Researcher: What surface of the target does this antibody Fv cover?

Modeller: It covers a patch of strands, with neighbouring loops and helices, on a thioesterase domain-containing protein from Mycobacterium. All structures and binding outcomes here are computed predictions, not measurements.

Researcher: The target sequence is: MNTALPPQLSALNARFETGSRLDKFLKVSFSPGPERFTAFMALSGGSVAEMLDQTATHCGTLVTGKGLPTLTMTVNYLRAGTGSSFIATTRMLSLTRTSALLRAELADEQGRAIASASVAANLRDITRYL

The starting antibody, numbered sequentially along each chain, is: VH: QVQLQESGPGLVKPSETLSLTCTVSGFDVEKSSWHWVRQAPGKGLEWLGVIQGEILINYNTPFTSRLTISVDTSKNQFSLKLSSVTAADTAVYYCARNDSGTLPHWGQGTLVTVSS VL: EIVLTQSPDFQSVTPKEKVTITCRASQSVSTNLHWYQQKPDQSPKLLIKHASTLVSGIPSRFSGSGSGTDFTLTINSLEAEDAATYYCQQSYTSRDTFGQGTKLEIK

Here is the predicted structure of the unmutated complex.
Amino acid sequence: MNTALPPQLSALNARFETGSRLDKFLKVSFSPGPERFTAFMALSGGSVAEMLDQTATHCGTLVTGKGLPTLTMTVNYLRAGTGSSFIATTRMLSLTRTSALLRAELADEQGRAIASASVAANLRDITRYL
Amino acid sequence: QVQLQESGPGLVKPSETLSLTCTVSGFDVEKSSWHWVRQAPGKGLEWLGVIQGEILINYNTPFTSRLTISVDTSKNQFSLKLSSVTAADTAVYYCARNDSGTLPHWGQGTLVTVSS
Amino acid sequence: EIVLTQSPDFQSVTPKEKVTITCRASQSVSTNLHWYQQKPDQSPKLLIKHASTLVSGIPSRFSGSGSGTDFTLTINSLEAEDAATYYCQQSYTSRDTFGQGTKLEIK
């Protein structure tokens, strides 16, 4: 099945860097355009949350082969996101038949922590939407 | 230390499916992103797509209907299938490993000729 | 799609000369632009990553500069072995693109 990159990831210029179904993690880099930054040259809080959410849900899809609609997400903002590229890393903490819990972290090019999130998601059969 | 090697038929008939495999050594195929790039004779480089894991895929727009990239973790390989080929698909096909958007490791390339 | 336009398409050069190749992007790619060398019947070889970082093992006569839309690859004292085709590549968007190539030949 041939699919294009989801629009949400494409809009953030996302690239899948590394991951593992067996080790249950995913690393994604983002190179967001200038529209994602505030007047103080830092990533908007909404863009940070989107990067964390998208990386977590795609980590879940990598691991389970299912869609992961987000149920709740708690974001801790730790540092202003400056620079041109950002790295999100997610690992799955818990998986049941119907749900997953993931932790996602966003860092800048220098490895400084920008934000973290706890993401709870449901599992949905991805083939129902294809 | 990372080595990539393309393999597959060098001749494919028009309208059939081109199928290639890249064998990876020195690195776990599941733990990186992997690209296919091609180069028609005498022409420039054309990016085809990238895969991470078994399902995280991005294809170049003109190829979304014909191209399938897949991974076989048990063999440490990833593969390309291009359906409905024409003479325009004659090219040297390269596999390559992603490192922060760059491509530091390439296979040697394999020429695929589409001809009746 | 981001189009990368290289200049010149072809250049015949004398050894020891300074050679400059440019790559212009149709929109900003920040510093996510990389340079490759390809000799006949060989795979591309990464020379410069992220606009200006020289890859380990590449001779110091190669350098890169630029950001945004305008990028330059420089060979400060050309050697005969540098006869090759050079490509720029952007990795700013989720879909890679390459420039059309610049072929260098030795006079």
């Amino acid at each position: 099945m041939n699919t294009a990159l989801p629009p949400q990831l494409s809009a953030l210029n996302a690239r899948f860097e590394t991951g593992s179904r067996l080790d249950k993690f995913l690393k994604v880099s983002f190179s967001p355009g200038p529209e994602r930054f505030t007047a103080f040259m830092a990533l908007s809080g909404g863009s940070v949350a989107e990067m964390l959410d998208q990386t977590a849900t795609h980590c879940g899809t990598l691991v389970t082969g299912k869609g992961l609609p987000t149920l709740t997400m708690t974001v801790n903002y730790l540092r202003a996101g400056t620079g041109s590229s950002f790295i999100a890393t997610t690992r799955m903490l818990s998986l049941t038949r119907t749900s997953a819990l993931l932790r996602a972290e966003l860092a800048d090019e220098q490895g400084r922590a920008i934000a973290s999130a706890s993401v709870a998601a449901n599992l949905r059969d991805i083939t129902r939407y294809l | 230390q990372v080595q990539l090697q393309e393999s597959g038929p060098g001749l494919v008939k028009p309208s059939e499916t081109l199928s290639l495999t890249c064998t990876v050594s020195g690195f776990d195929v599941e733990k990186s992103s992997w690209h296919w790039v091609r180069q028609a004779p005498g022409k420039g480089l054309e990016w085809l797509g990238v895969i991470q894991g078994e399902i995280l895929i991005n294809y170049n727009t003109p190829f979304t209907s014909r191209l399938t990239i897949s991974v076989d973790t048990s063999k440490n390989q990833f593969s390309l299938k291009l359906s409905s080929v024409t003479a325009a698909d004659t090219a040297v096909y390269y596999c390559a490993r992603n490192d922060s958007g760059t491509l530091p490791h390439w296979g040697q390339g394999t020429l695929v000729t589409v001809s009746s | 799609e981001i189009v990368l336009t290289q200049s010149p398409d072809f250049q015949s050069v004398t050894p020891k000369e300074k050679v400059t190749i440019t790559c212009r992007a149709s929109q900003s790619v920040s510093t996510n632009l990389h340079w490759y060398q390809q000799k006949p019947d060989q795979s591309p070889k990464l020379l410069i990553k992220h606009a200006s970082t020289l890859v380990s093992g590449i001779p110091s006569r190669f350098s890169g500069s630029g950001s945004g839309t305008d990028f330059t690859l420089t060979i400060n004292s050309l050697e005969a072995e540098d006869a090759a085709t050079y490509y720029c590549q952007q990795s700013y968007t989720s879909r890679d693109t390459f420039g059309q190539g610049t072929k260098l030949e030795i006079k």

What does G to N at heavy-chain position 53 do?

Modeller: This CDR-H2 glycine only grazes target L62. With asparagine, the modelled interaction gets much weaker, so the starting design remains the incumbent, the best so far. The mutant has no reliable pose, but the loop may need glycine's small size or backbone freedom.

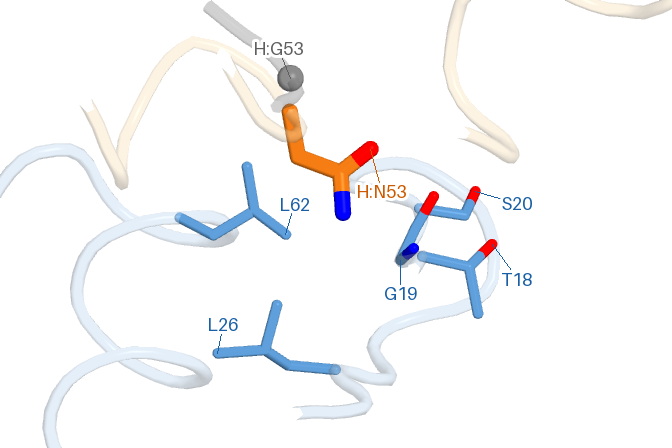
G to N at heavy-chain position 53, overlaid on the incumbent's pose, with the old residue gray, the new orange, and target T18, G19, S20, L26 and L62 blue. Only one of the repeated predictions is pictured each time, with dashes for its possible hydrogen bonds; the text counts only contacts that most of the models share.

Researcher: And S to Y at light-chain position 30?

Modeller: The serine, in CDR-L1, hydrogen-bonds to target S84. Tyrosine greatly weakens the modelled interaction. Its placement is uncertain, though a bulky ring probably cannot reproduce that short polar link.

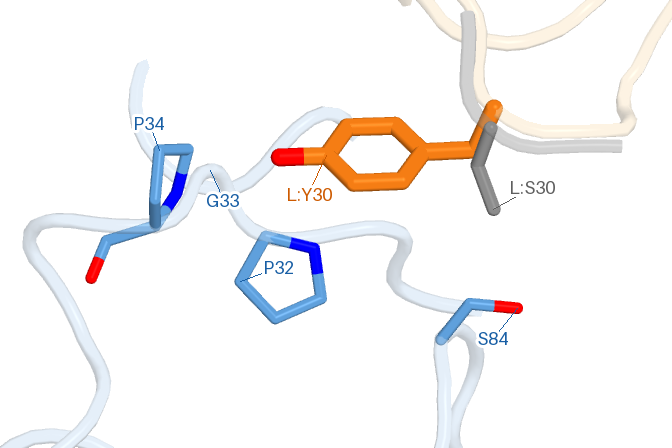
S to Y at light-chain position 30, near target P32, G33, P34 and S84.

Researcher: What about N to Y at light-chain position 32?

Modeller: This asparagine in the same loop hydrogen-bonds to target S31. The modelled interaction comes out far weaker, with no dependable binding geometry. Tyrosine may both lose the bond and crowd the site.

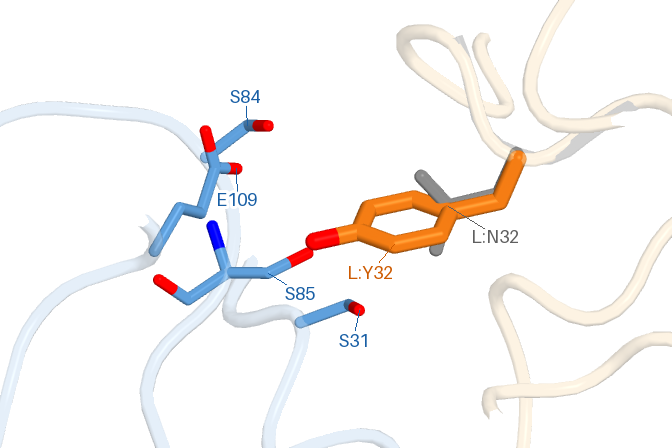
N to Y at light-chain position 32, overlaid on the incumbent's pose near target S31, S84, S85 and E109.

Researcher: How does S to R at light-chain position 30 fare?

Modeller: It again replaces the serine bonded to target S84, and the modelled interaction weakens, though less than with tyrosine. The new contacts cannot be trusted, but both mutants suggest that a small side chain fits better here.

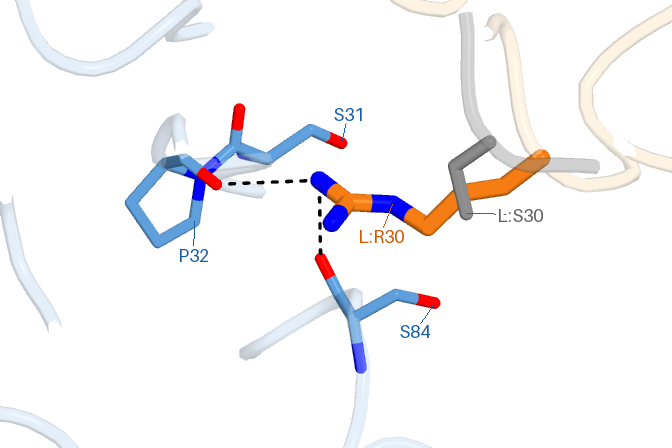
S to R at light-chain position 30, beside target S31, P32 and S84.

Researcher: What happens with E to R at heavy-chain position 54?

Modeller: This CDR-H2 glutamate has no consistent contact with the target. Reversing its charge makes the modelled interaction much weaker and leaves the pose unresolved. Contacts do not explain this, although repulsion from nearby target R21 is conceivable.

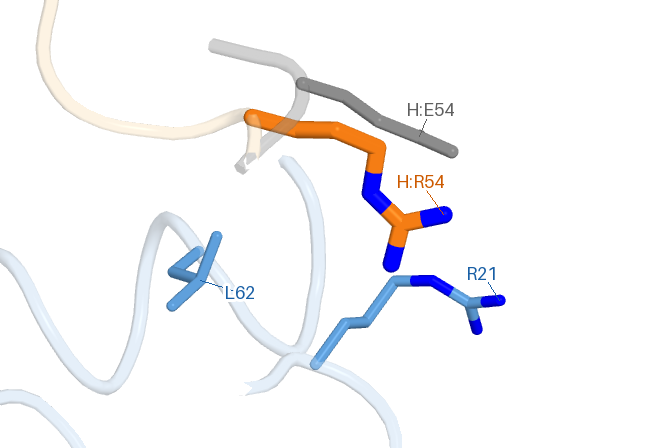
E to R at heavy-chain position 54, overlaid on the incumbent's pose near target R21 and L62.

Researcher: And S to G at heavy-chain position 33?

Modeller: In CDR-H1, this serine hydrogen-bonds to the backbone of target F16 and E17, and its own backbone also pairs with E17. The modelled interaction is far weaker with glycine. No clear pose emerges; removing the hydroxyl probably costs an anchor on the target strand.

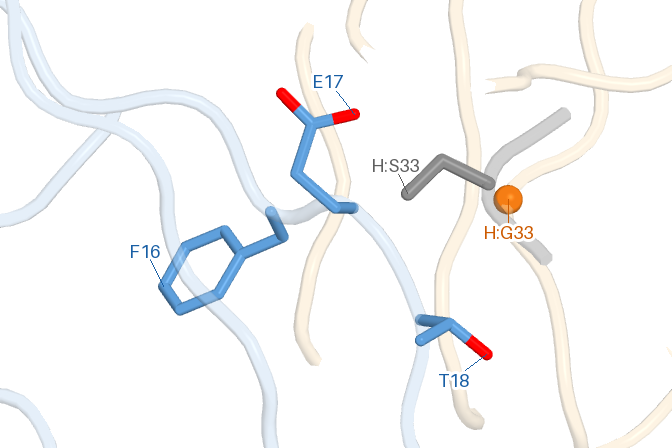
S to G at heavy-chain position 33, with target F16, E17 and T18.

Researcher: What of L to G at heavy-chain position 56?

Modeller: The leucine, in CDR-H2, rests against target F16, L26 and H58. Without it, the modelled interaction gets weaker. The mutant cannot be placed with confidence, but glycine would presumably leave this largely hydrophobic patch uncovered.

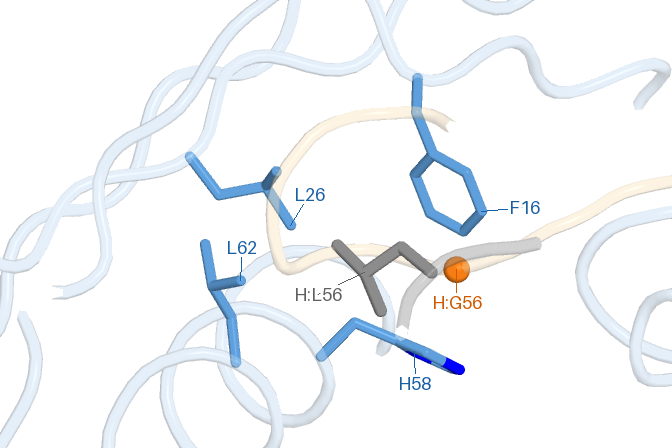
L to G at heavy-chain position 56, overlaid on the incumbent's pose near target F16, L26, H58 and L62.

Researcher: What follows from Y to F at light-chain position 92?

Modeller: This CDR-L3 tyrosine lies against target S31 and hydrogen-bonds to the backbone of target P32. Phenylalanine sharply weakens the modelled interaction and gives no trustworthy pose. Only the hydroxyl is removed, so that group appears to matter in this design.

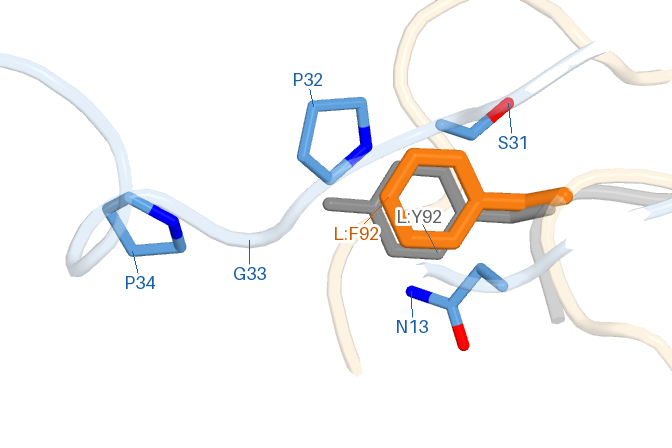
Y to F at light-chain position 92, near target N13, S31 and P32.

Researcher: How about S to H at heavy-chain position 32?

Modeller: The serine, in CDR-H1, just brushes target E17 and T18. The modelled interaction gets stronger, and this mutant becomes the incumbent. Histidine only skims target T18 and G19, but heavy-chain K31 gains a backbone-to-backbone hydrogen bond with target G19. The benefit may therefore come from how the loop sits.

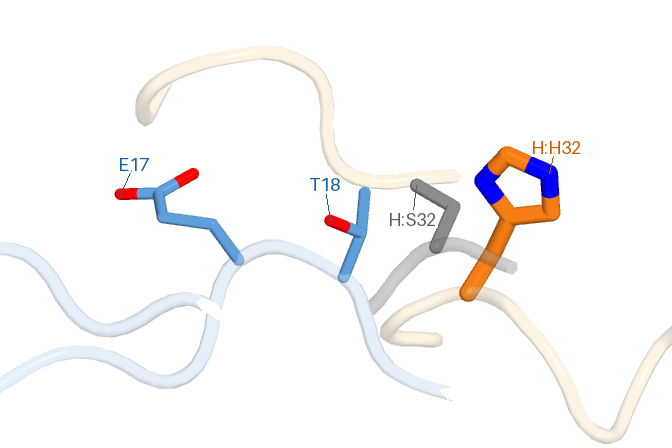
S to H at heavy-chain position 32, beside target E17 and T18.

Researcher: And Q to L at heavy-chain position 52?

Modeller: This CDR-H2 glutamine sits against target F16, T18 and G19, hydrogen-bonding to the G19 backbone. Leucine makes the modelled interaction much stronger and joins the histidine in the incumbent. It touches the same residues without that bond, suggesting that a nonpolar side chain better suits the surface beside target F16.

Elsewhere, the backbone of light-chain S91 gains a hydrogen bond to target R15. Heavy-chain K31 loses its contacts with target G19 and S20, and heavy-chain I55 stops packing against target L62.

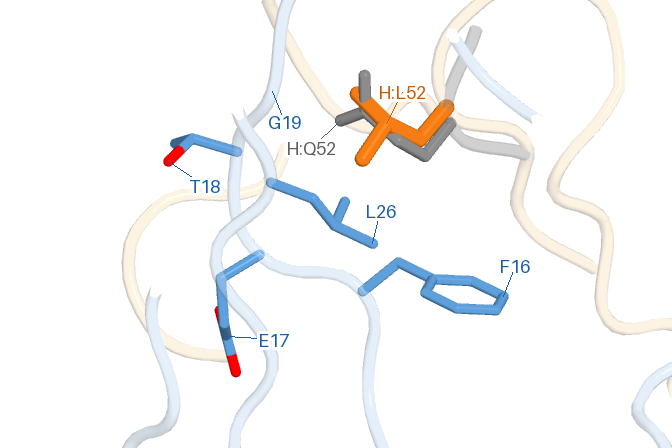
Q to L at heavy-chain position 52, with target F16, T18, G19 and L26.

Researcher: What does S to R at heavy-chain position 33 do?

Modeller: The serine still bonds to the backbone of target F16 and E17. With arginine, the modelled interaction becomes far weaker. The pose is uncertain, but so long a side chain probably cannot fit where serine meets the strand.

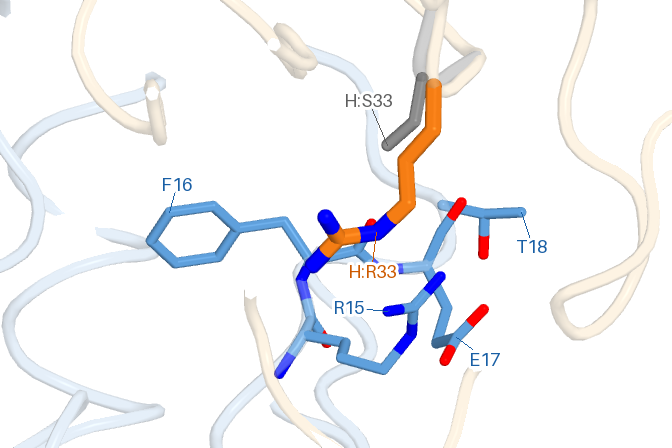
S to R at heavy-chain position 33, overlaid on the incumbent's pose near target R15, F16, E17 and T18.

Researcher: What about I to L at heavy-chain position 55?

Modeller: This CDR-H2 isoleucine leans on target T61 and G65. The modelled interaction is essentially unchanged, so the incumbent keeps isoleucine. Leucine covers the same residues, as seems natural for a similar hydrophobic side chain. Heavy-chain K31 regains its contacts with target G19 and S20, perhaps offsetting hydrogen bonds lost by heavy-chain E30 and light-chain S91.

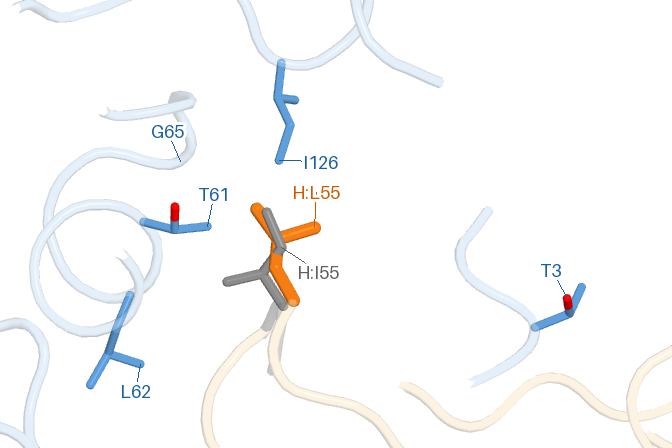
I to L at heavy-chain position 55, near target T61, L62 and G65.

Researcher: And S to Y at heavy-chain position 33?

Modeller: This replaces the serine that holds the backbone of target F16 and E17. A much weaker modelled interaction results, without a settled pose. Taken with glycine and arginine, it suggests that the site needs both a hydroxyl and a small side chain.

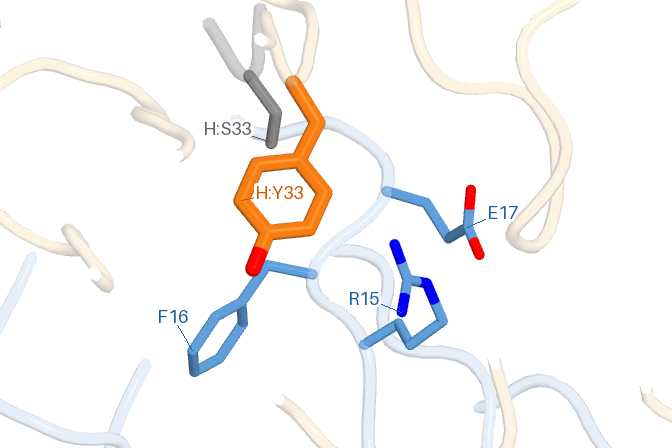
S to Y at heavy-chain position 33, beside target R15, F16 and E17.

Researcher: How does G to R at heavy-chain position 101 fare?

Modeller: The glycine, in CDR-H3, makes only glancing contact with target R15 and E17. The modelled interaction strengthens greatly, and the mutation enters the incumbent. Arginine hydrogen-bonds to the backbone of target N13 and S29 and to the S29 side chain, and lies against target R15. These contacts apparently outweigh bringing like charges together.

Heavy-chain E30 also gains a bond to the backbone of target L22, and heavy-chain K31 recovers its contacts with target G19 and S20. Light-chain S30 and Y92 lose hydrogen bonds to target S84 and S31 respectively, while light-chain T93 no longer rests on target N13.

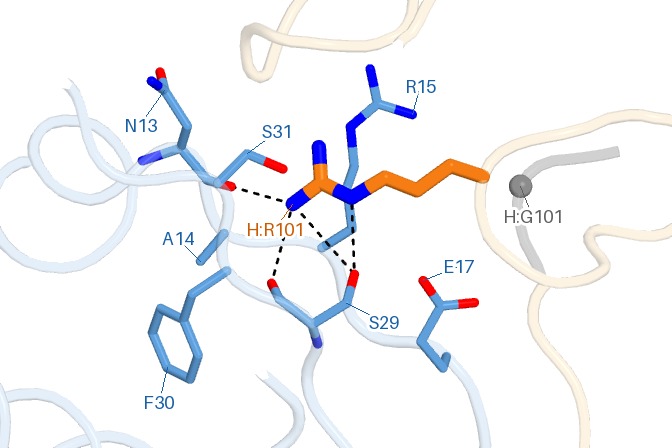
G to R at heavy-chain position 101, with target N13, R15, E17 and S29.

Researcher: What happens with Y to S at light-chain position 92?

Modeller: The tyrosine now hydrogen-bonds to target N13 and packs against it and target S31. The modelled interaction stays about level, and tyrosine is retained. Serine hardly reaches either residue, and light-chain S91 and T93 lose their backbone bonds to target R15. New bonds from heavy-chain N98 to target R15 and from the heavy-chain R101 backbone to target E17 may compensate. Unlike phenylalanine, serine keeps a hydroxyl, but the incumbent has changed too, so the contrast cannot be pinned on that.

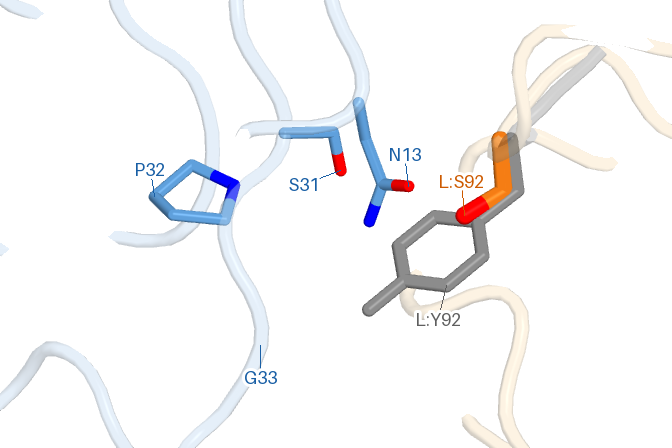
Y to S at light-chain position 92, near target N13, S31 and P32.

Researcher: And N to I at heavy-chain position 58?

Modeller: This CDR-H2 asparagine touches target L5 and hydrogen-bonds to its backbone. Isoleucine weakens the modelled interaction. It packs against target L5 and F16 but cannot make that bond, and heavy-chain I57 and Y59 lose contacts with target T3. Light-chain S94 gains a hydrogen bond while light-chain S91 loses one. The extra packing probably fails to repay the looser hold on the target's N-terminal loop.

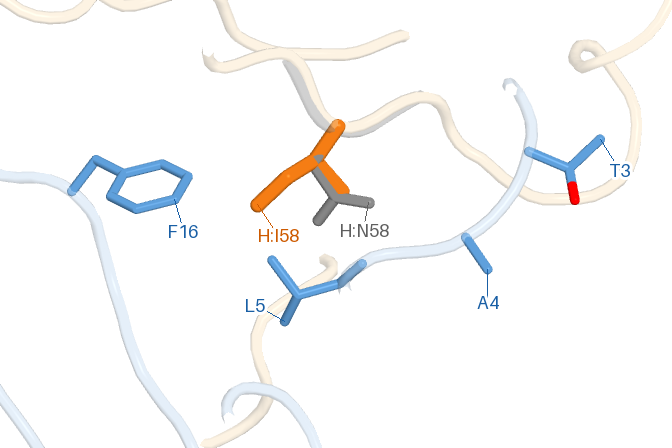
N to I at heavy-chain position 58, beside target T3, A4, L5 and F16.

Researcher: What of K to V at heavy-chain position 31?

Modeller: This CDR-H1 lysine forms a salt bridge with target D23, rests on target S20 and pairs backbones with target G19. There is little change in the modelled interaction, so lysine stays. Valine keeps only the backbone bond, suggesting that the salt bridge adds little overall.

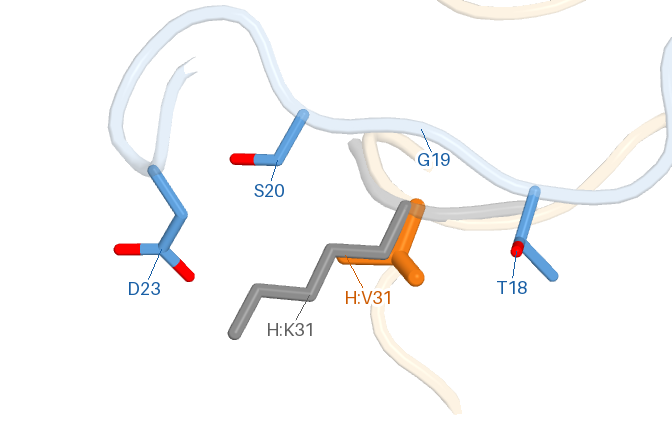
K to V at heavy-chain position 31, with target G19, S20 and D23.

Researcher: Which design ranks highest overall?

Modeller: The one with three heavy-chain mutations: S to H at position 32, Q to L at position 52 and G to R at position 101. Its modelled interaction is much stronger than the starting design's, and its interface is predicted with confidence.

Its sequence is: VH: QVQLQESGPGLVKPSETLSLTCTVSGFDVEKHSWHWVRQAPGKGLEWLGVILGEILINYNTPFTSRLTISVDTSKNQFSLKLSSVTAADTAVYYCARNDSRTLPHWGQGTLVTVSS VL: EIVLTQSPDFQSVTPKEKVTITCRASQSVSTNLHWYQQKPDQSPKLLIKHASTLVSGIPSRFSGSGSGTDFTLTINSLEAEDAATYYCQQSYTSRDTFGQGTKLEIK

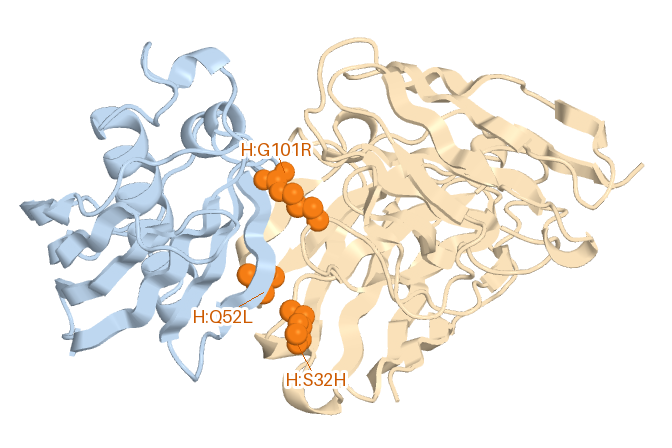
The whole final complex, with the target pale blue, the antibody pale orange and the mutated side chains as orange spheres.

Researcher: What does this target want from a binder?

Modeller: The predictions favor hydrogen bonds to the target's backbone alongside hydrophobic packing around target F16. In the heavy chain, that means serine at 33, asparagine at 58 and arginine at 101 for the bonds, and leucines at 52 and 56 for the packing. They also favor heavy-chain H32, G53 and E54, despite little direct contact. On the light chain, N32 bonds to target S31, and D96, which no mutant tests, forms a salt bridge with target R15.

Heavy-chain position 31 tolerates valine, heavy-chain 55 leucine, and light-chain 92 serine in the best design. The predictions argue against bulky residues at light-chain 30 and 32 or heavy-chain 33, glycine at heavy-chain 33 or 56, arginine at heavy-chain 54, isoleucine at heavy-chain 58 and, at least in the starting design, phenylalanine at light-chain 92.